# Variants of an antibody Fv against transmembrane protein 256 homolog

The target is the eukaryotic transmembrane protein 256 homolog: MAAVASVGQSVFYKIAGVSGFFAVIAGAYGSHAPSLNKPEAVKYKEVMQTGNLYHLVHTIVLLAVPFANKPKLVGGIFVTGMTLFSGSCYVVALAQNRKLGRLAPVGGTLLMAGWLAFLL

The starting Fv, numbered sequentially along each chain: VH: EVQLVQSGAEVKKPGASVKVSCKASGYTLTDYDMHWVRQAPGQGLEWIGGIERDNGEIIYRRKFQGRVTMTADTSTSTVYMELSSLRSEDTAVYYCAREKGSGFDYWGQGTLVTVSS VL: DVQVTQSPSSLSASVGDRVTITCRSSQSEILFFTFLFYSWYLHKPGKAPQLLIYETTNRASGVPDRFSGSGSGTDFTLTISSLQPEDFATYYCMQEDSDFPTFGQGTKVEIK

A model of the two together, with the target as the first chain:
Amino acid sequence: MAAVASVGQSVFYKIAGVSGFFAVIAGAYGSHAPSLNKPEAVKYKEVMQTGNLYHLVHTIVLLAVPFANKPKLVGGIFVTGMTLFSGSCYVVALAQNRKLGRLAPVGGTLLMAGWLAFLL
Amino acid sequence: EVQLVQSGAEVKKPGASVKVSCKASGYTLTDYDMHWVRQAPGQGLEWIGGIERDNGEIIYRRKFQGRVTMTADTSTSTVYMELSSLRSEDTAVYYCAREKGSGFDYWGQGTLVTVSS
Amino acid sequence: DVQVTQSPSSLSASVGDRVTITCRSSQSEILFFTFLFYSWYLHKPGKAPQLLIYETTNRASGVPDRFSGSGSGTDFTLTISSLQPEDFATYYCMQEDSDFPTFGQGTKVEIK
Repeated sequence: MAAVASVGQSVFYKIAGVSGFFAVIAGAYGSHAPSLNKPEAVKYKEVMQTGNLYHLVHTIVLLAVPFANKPKLVGGIFVTGMTLFSGSCYVVALAQNRKLGRLAPVGGTLLMAGWLAFLL
Repeated sequence: EVQLVQSGAEVKKPGASVKVSCKASGYTLTDYDMHWVRQAPGQGLEWIGGIERDNGEIIYRRKFQGRVTMTADTSTSTVYMELSSLRSEDTAVYYCAREKGSGFDYWGQGTLVTVSS
Repeated sequence: DVQVTQSPSSLSASVGDRVTITCRSSQSEILFFTFLFYSWYLHKPGKAPQLLIYETTNRASGVPDRFSGSGSGTDFTLTISSLQPEDFATYYCMQEDSDFPTFGQGTKVEIK
């Protein structure tokens, strides 16, 4: 009961709130942006959608991070991984330049490590 | 009008080197990546390496690492590819090609390099 | 190293036929957290290759709309909806990951 009551004070709970807010904005922008709705931008719209999906999913995971055995480690890995993966996706899509996505594999690997870090 | 004009055909002996030039006109050389692609007789297209437009970074296909050198002279808008320690299997038509985005949109006319003893 | 496999290696067709050429990469977008972009080239003997499709689906300037590109993930395709006499050539796909463009082995389209 006491551990449940303190979850709302976690920095990761607050980060999830802010992250979720911007993830919804990014999803709406990606759906309506004229530059992403041109026929020649189809692949970049797919990249935007993938980045937004991973952003939303791992934002939700941050709500569970305060319950982890090592919440600072798990949360730190997820925040870094989300930033690198979804951030790379957004940059690639909005700049329409595939070469700006070189950090996405690092971000994706960190997201995998974050899930495994729940086991510690 | 965008144009890539390559140097003329070359005949070389095994063990020699060849340097092929590619002069760009109609655009600013440093605004686009430049690539080298070859086609040996009866074979498909093979990428050799390229020079990145923003930072001048040069990347070679691993097969050619140590034998190929690519340079650019922005004052003459010319890119060079030098291939050393030539073998008979290096006989091919060598193309320069410009890239912005994910497509090679303009190609040089090709340079035939023949390596024979 | 990434490998790109084209199929078929050759085909015979008549003017007006619908032609489909497929490329498959050994690299998966999901497994490598990357995004694959393809381009397609037409090549005739004695001429430089000509770009047809860039960024998987986009026609290059001056390319007729009978040419189309599609696909993601595993298979990428070039479709010629109605083959014309000038379309008999060898076709190459090229896959780009960040640093290493890789060509398919080519597909020769011959008159039947």

Every structure and outcome described here is a computed prediction, and no binding has been measured.

Design 1. There is reason to expect that VL Glu55→Trp makes binding to the target weaker. In the starting design, which serves as the first template, this CDR-L2 glutamate lies against target Tyr44 and forms a hydrogen bond with it. With tryptophan, the Fv cannot be placed reliably on the target. A bulky indole probably makes a poor substitute for a compact hydrogen-bond acceptor. The template is unchanged.

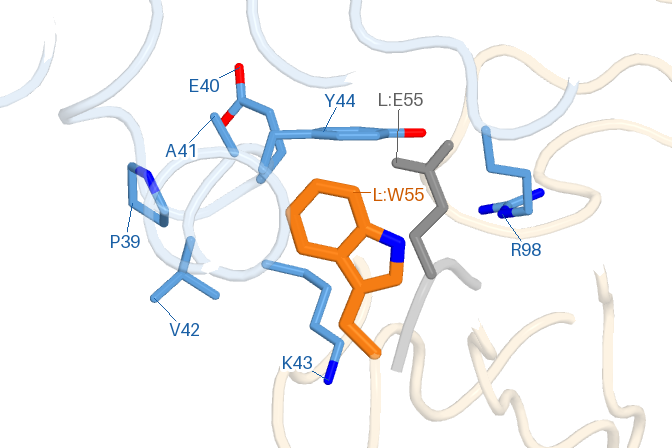
VL Glu55→Trp, with the old side chain in gray, the new one in orange, and target residues including Glu40, Lys43, Tyr44 and Arg98 in blue. Throughout, dashed lines are the polar contacts of just the one model drawn; only those that persist from model to model count as bonds in the text.

Design 2. In the event of VH Gly101→Asp + VL Asn58→Tyr, affinity is predicted to decrease. In the template, the backbone of VH Gly101 in CDR-H3 hydrogen-bonds to target Arg98, while VL Asn58 in CDR-L2 rests on target Glu40 and bonds to its backbone. The variant gives no dependable complex. Either larger side chain could disturb a close polar fit, but their effects cannot be separated. Neither is kept.

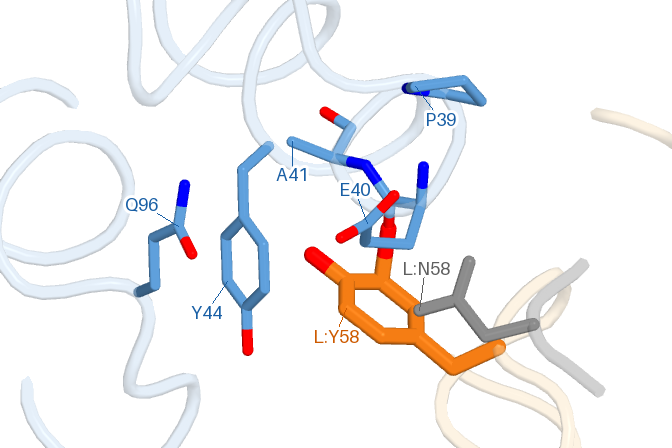
VL Asn58→Tyr near target Pro39, Glu40, Ala41, Tyr44 and Gln96.

Design 3. For VL Phe37→Tyr, predicted affinity declines from that of the template. This CDR-L1 phenylalanine sits among target Lys43, Tyr44 and Arg98. Tyrosine adds only a hydroxyl, yet the binding geometry becomes uncertain. The site may lack room for the extra group, or a partner to make up for the water it would shed on burial. Phenylalanine stays.

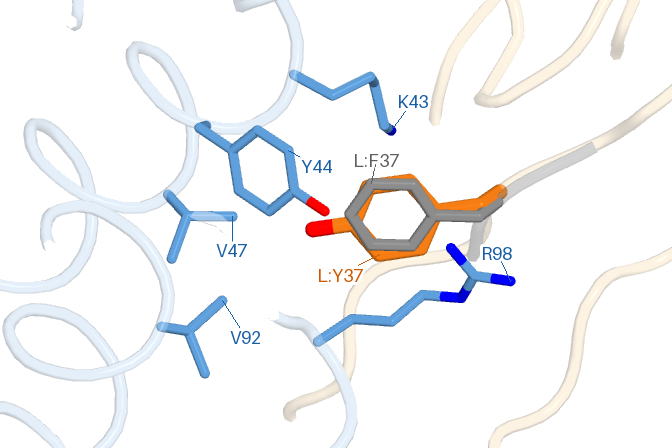
VL Phe37→Tyr among target Lys43, Tyr44, Val47, Val92 and Arg98.

Design 4. With VL Phe33→Tyr + VL Ser98→Pro, predicted binding improves greatly. In CDR-L1, Phe33 contacts target Phe85, Gly108 and Met112, whereas Tyr33 lies on target Pro105. In CDR-L3, Ser98 only grazes target Arg102, whereas Pro98 fits against target Arg98 and Lys99 and may stiffen its loop. The Fv shifts, bringing VL Phe32 onto target Gly108 and VL Thr56 onto target Lys43. Salt bridges from VH Glu99 to target Arg98 and Lys99, and from VL Glu29 to target Lys43, are lost. Better shape fit may outweigh these losses, though neither mutation can be credited alone. This design becomes the template.

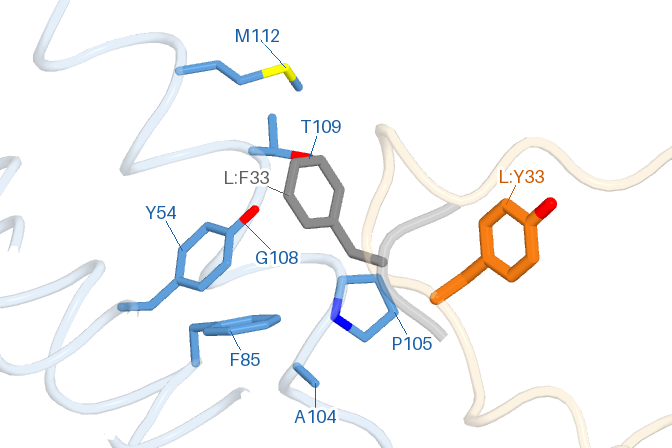
VL Phe33→Tyr with target residues including Phe85, Pro105, Gly108 and Met112.

Design 5. VL Leu36→Ala is expected to make binding weaker. In the shifted pose, neither leucine nor alanine at this CDR-L1 position holds a steady contact with the target, and VH Glu99 even regains its salt bridges to target Arg98 and Lys99. The contacts do not explain the decline. Leucine is retained.

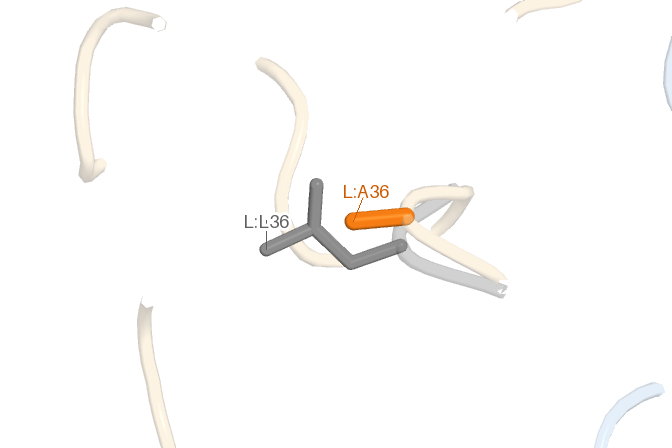
VL Leu36→Ala, with no target residue near enough to be drawn.

Design 6. With VH Asp33→Trp in place, affinity is predicted to decrease. The CDR-H1 aspartate forms a salt bridge with target Lys99; tryptophan lies against that lysine but cannot balance its charge. VH Glu52 also loses its bridge to target Arg102, and VL Pro98 leaves target Arg98. Restored VH Glu99 bridges and a new contact between VL Phe35 and target Ser88 apparently do not compensate. The template keeps its aspartate.

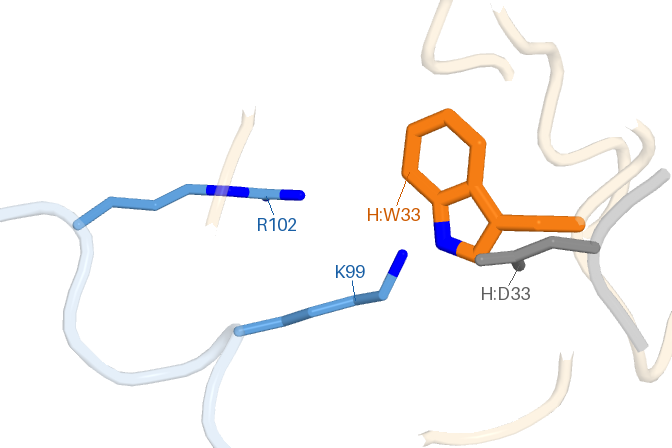
VH Asp33→Trp beside target Lys99 and Arg102.

Design 7. For VL Thr34→Phe + VL Phe37→Asn, computed affinity falls far below that of the template. Within CDR-L1, Thr34 has no persistent target contact, while Phe37 nestles against target Lys43, Tyr44, Val47 and Arg98. The variant has no well-defined binding mode. Replacing that ring with a small polar amide is a plausible cause, given the sensitivity seen in design 3, but added bulk at VL position 34 may contribute. Both mutations are dropped.

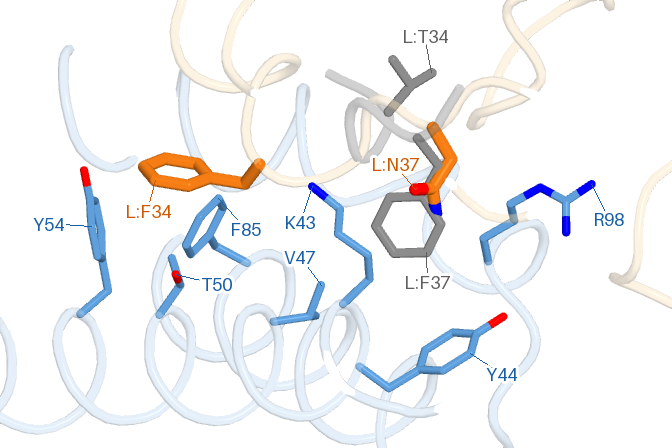
VL Thr34→Phe + VL Phe37→Asn with target residues including Lys43, Tyr44, Val47, Thr50 and Arg98.

Design 8. With VL Glu96→Ala + VL Asp99→Thr, modelled binding improves. The two CDR-L3 acids form salt bridges with target Arg98 and Arg102, respectively. Alanine still lies against Arg98, and threonine just brushes both arginines. As the pose shifts, VH takes over the charge pairing: its Glu99 bridges target Arg98 and Lys99, and its Glu57 bridges target Arg102. VH Arg53 also moves clear of the like-charged target Lys99, although CDR-L1 gives up some packing. The basic patch may be better served by this arrangement of acids. The mutations enter the template together, their separate shares unknown.

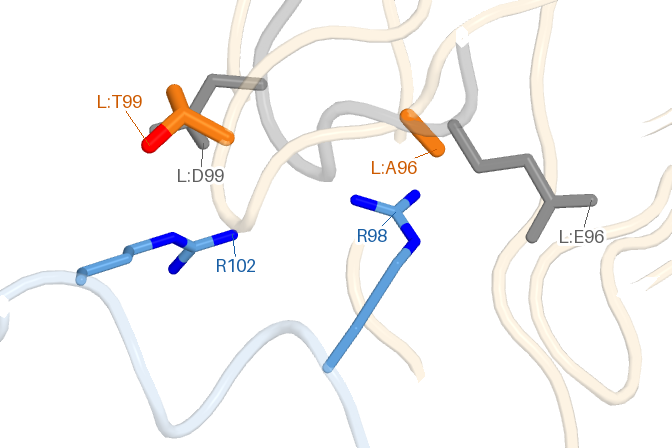
VL Glu96→Ala + VL Asp99→Thr beside target Arg98 and Arg102.

Design 9. There is reason to expect that VH Glu99→Gln + VL Tyr54→Lys makes binding much weaker. Glutamine keeps the shape of the CDR-H3 glutamate without its charge, and the bridges to target Arg98 and Lys99 dwindle to a glancing contact with Arg98. In the VL framework, lysine loses the tyrosine's faint contact with target Glu40. VL Asp97 gains a bridge to target Arg98, but VH Ser102 loses its hydrogen bond there. Both mutations make the Fv more positive, which probably suits this basic site poorly. The template stands.

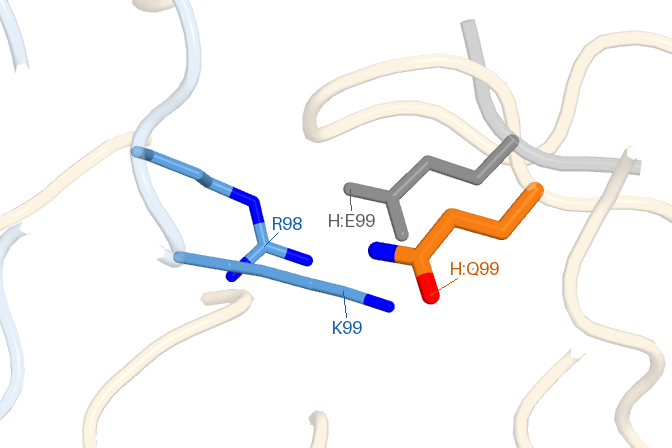
VH Glu99→Gln beside target Arg98 and Lys99.

Design 10. In the event of VH Ser102→Asn + VL Phe35→Pro, affinity is predicted to drop sharply. In CDR-H3, asparagine preserves the serine's hydrogen bond to target Arg98 and adds one to target Tyr44. In CDR-L1, Phe35 fills a largely nonpolar site formed by target Phe85, Ser88, Cys89, Val92, Gly101 and Ala104, whereas proline reaches only target Val47. VL Leu31 loses its packing too. The lost hydrophobic burial probably outweighs the added hydrogen bond, and neither mutation is carried forward.

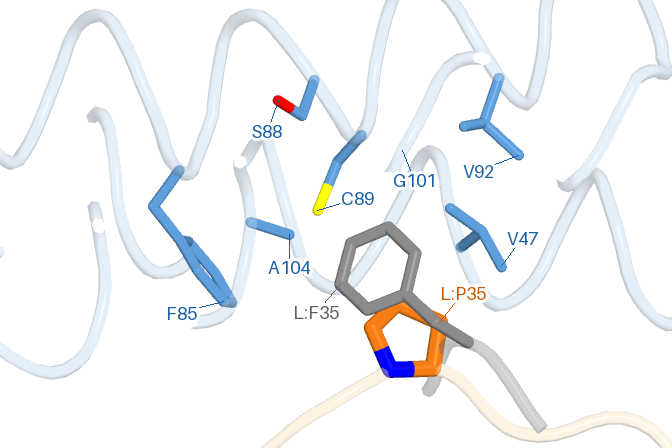
VL Phe35→Pro with target Val47, Phe85, Ser88, Cys89, Val92, Gly101 and Ala104.

Design 11. For VH Glu99→Gly + VL Tyr54→Ile, the prediction is a steep decline in affinity from the template. Glycine has no side chain to pair with target Arg98 and Lys99, and isoleucine loses the light touch on target Glu40. VH Ser102 again releases target Arg98, while VH Glu52 and VL Pro98 come away from target Lys99. As in design 9, the missing carboxylate is a likely cause, but both designs also replace VL Tyr54. The template is unchanged.

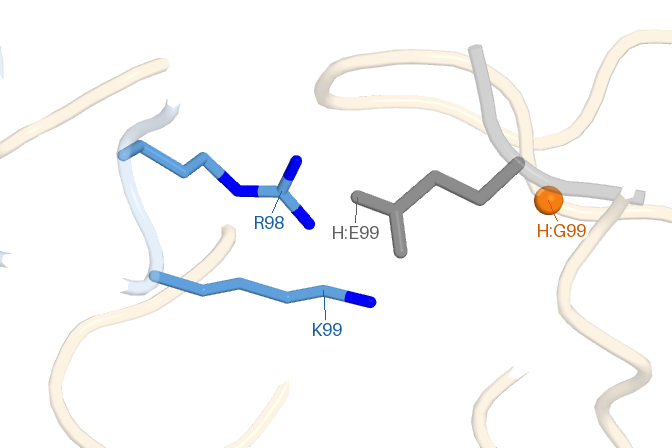
VH Glu99→Gly beside target Arg98 and Lys99.

Design 12. With VL Leu31→Arg, predicted binding weakens. This CDR-L1 leucine lies against target Tyr54, Phe85 and Gly108, while arginine finds no stable partner, presumably because the patch offers nothing to offset its charge. VL Phe32 moves onto target Phe85 and Gly108, but VL Thr34 loses a backbone hydrogen bond to target Lys43. Leucine stays.

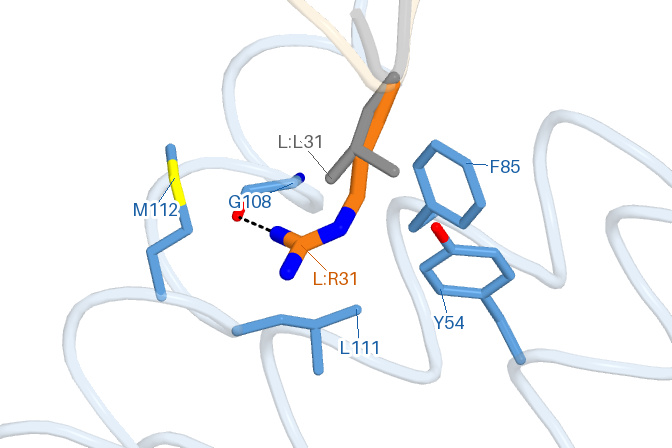
VL Leu31→Arg near target Tyr54, Phe85, Gly108, Leu111 and Met112.

Design 13. VL Tyr54→Phe + VL Asp97→Leu can be expected to make binding weaker. The framework ring loses its hydroxyl and its marginal contact with target Glu40. In CDR-L3, leucine keeps the aspartate's backbone hydrogen bond to target Arg98, and elsewhere VL Phe35 loses contact with target Gly101. These small changes explain little, although removing a negative charge near target Arg98 may matter. Neither mutation is adopted.

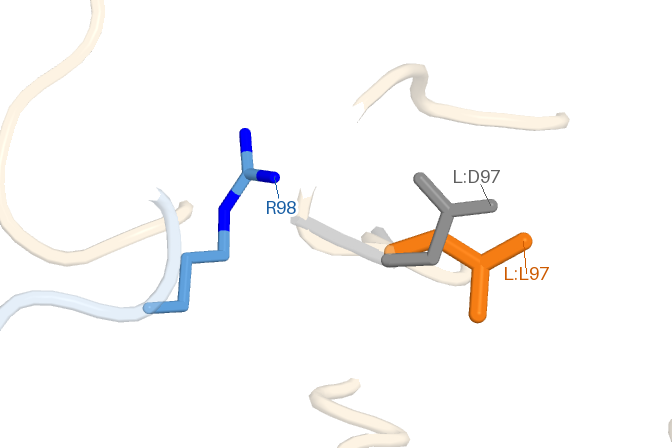
VL Asp97→Leu beside target Arg98.

Design 14. Following VL Ala96→Glu + VL Pro98→Gly, affinity is predicted to decrease greatly. Glutamate recovers its salt bridge with target Arg98. Glycine keeps the backbone hydrogen bond to target Arg102 but loses the proline's packing against target Lys99, Gly101 and Arg102. Hydrogen bonds from VH Ser102 to target Arg98 and from VL Thr34 to target Lys43 also disappear. A looser, less well packed CDR-L3 could be responsible, as could the returning acid. The template keeps alanine and proline.

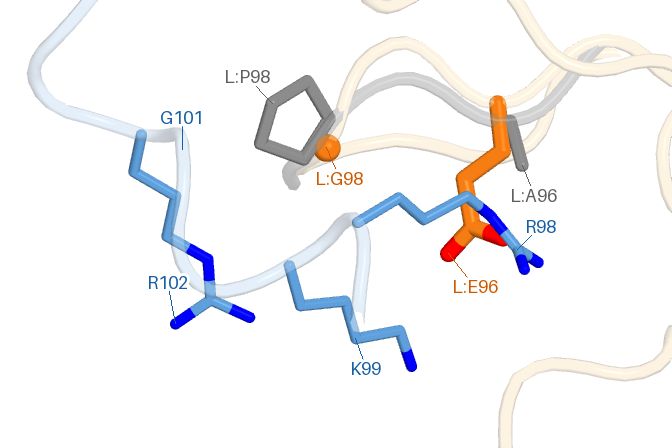
VL Ala96→Glu + VL Pro98→Gly with target Arg98, Lys99, Gly101 and Arg102.

Design 15. For VH Glu57→Leu, predicted affinity improves over the template. The CDR-H2 glutamate forms a salt bridge with target Arg102, which leucine scarcely reaches, so the contacts alone do not account for the gain. One possibility is that VH Glu52 already satisfies this arginine, and a second acid costs more in desolvation and repulsion than it returns. Leucine joins the template.

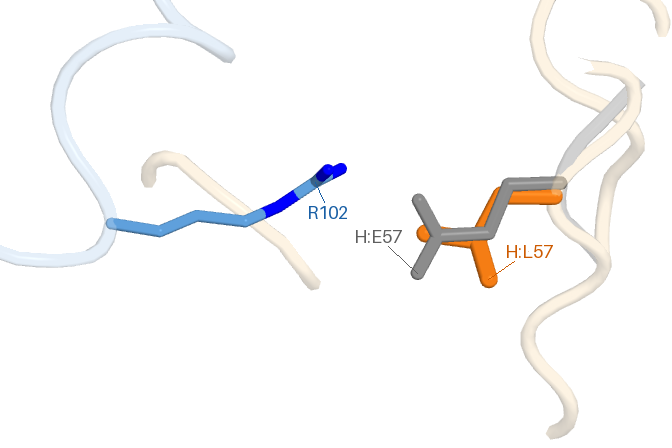
VH Glu57→Leu beside target Arg102.

Design 16. With VL Leu36→Trp + VL Thr99→Tyr, modelled binding weakens. In CDR-L1, tryptophan makes the same backbone hydrogen bond to target Lys43 as leucine now does. In CDR-L3, threonine hydrogen-bonds to target Arg102, whereas tyrosine lies along that residue and bonds to its backbone. VL Leu31 yields target Phe85 and Gly108 to VL Phe32, and VH Asp33 loses its packing against target Lys99. The larger rings may unsettle neighboring contacts. Neither is kept.

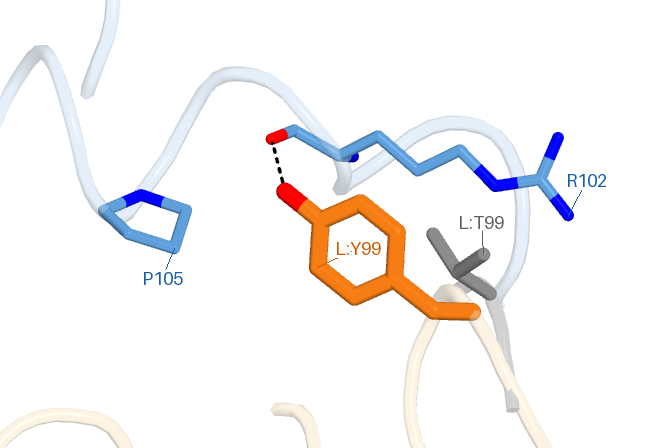
VL Thr99→Tyr beside target Arg102 and Pro105.

Design 15 is the best of the series and is predicted to bind far more strongly than the starting Fv. It carries VH Glu57→Leu + VL Phe33→Tyr + VL Glu96→Ala + VL Ser98→Pro + VL Asp99→Thr, and its interface is modelled with confidence.

Its sequence: VH: EVQLVQSGAEVKKPGASVKVSCKASGYTLTDYDMHWVRQAPGQGLEWIGGIERDNGLIIYRRKFQGRVTMTADTSTSTVYMELSSLRSEDTAVYYCAREKGSGFDYWGQGTLVTVSS VL: DVQVTQSPSSLSASVGDRVTITCRSSQSEILFYTFLFYSWYLHKPGKAPQLLIYETTNRASGVPDRFSGSGSGTDFTLTISSLQPEDFATYYCMQADPTFPTFGQGTKVEIK

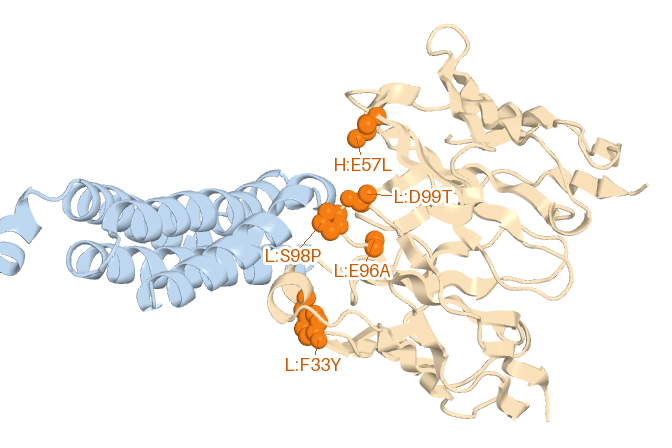
The whole final complex, with the target in pale blue, the Fv in pale orange, and side chains that differ from the start as orange spheres.

Against this target, the predictions favor nonpolar side chains in CDR-L1: VL Phe35 in the site around target Phe85, Cys89 and Val92, VL Leu31 on target Tyr54, Phe85 and Gly108, and VL Phe37 among target Lys43, Tyr44 and Arg98. They also prefer leucine to alanine at VL position 36. In CDR-L2 they favor modest hydrogen-bonding groups, with VL Glu55 at target Tyr44 and, less certainly, VL Asn58 at target Glu40.

At the target's basic patch of Arg98, Lys99 and Arg102, the favored arrangement combines acids at VH positions 33, 52 and 99 with compact, neutral VL Ala96, Pro98 and Thr99, though much of that evidence comes from paired mutations and VH Glu52 is never varied. Additional salt bridges need not help, as leucine is preferred to glutamate at VH position 57. The predictions argue against putting polar or charged groups at the CDR-L1 packing positions, removing the rings that fill the target's surface, or replacing close polar contacts with large aromatic side chains.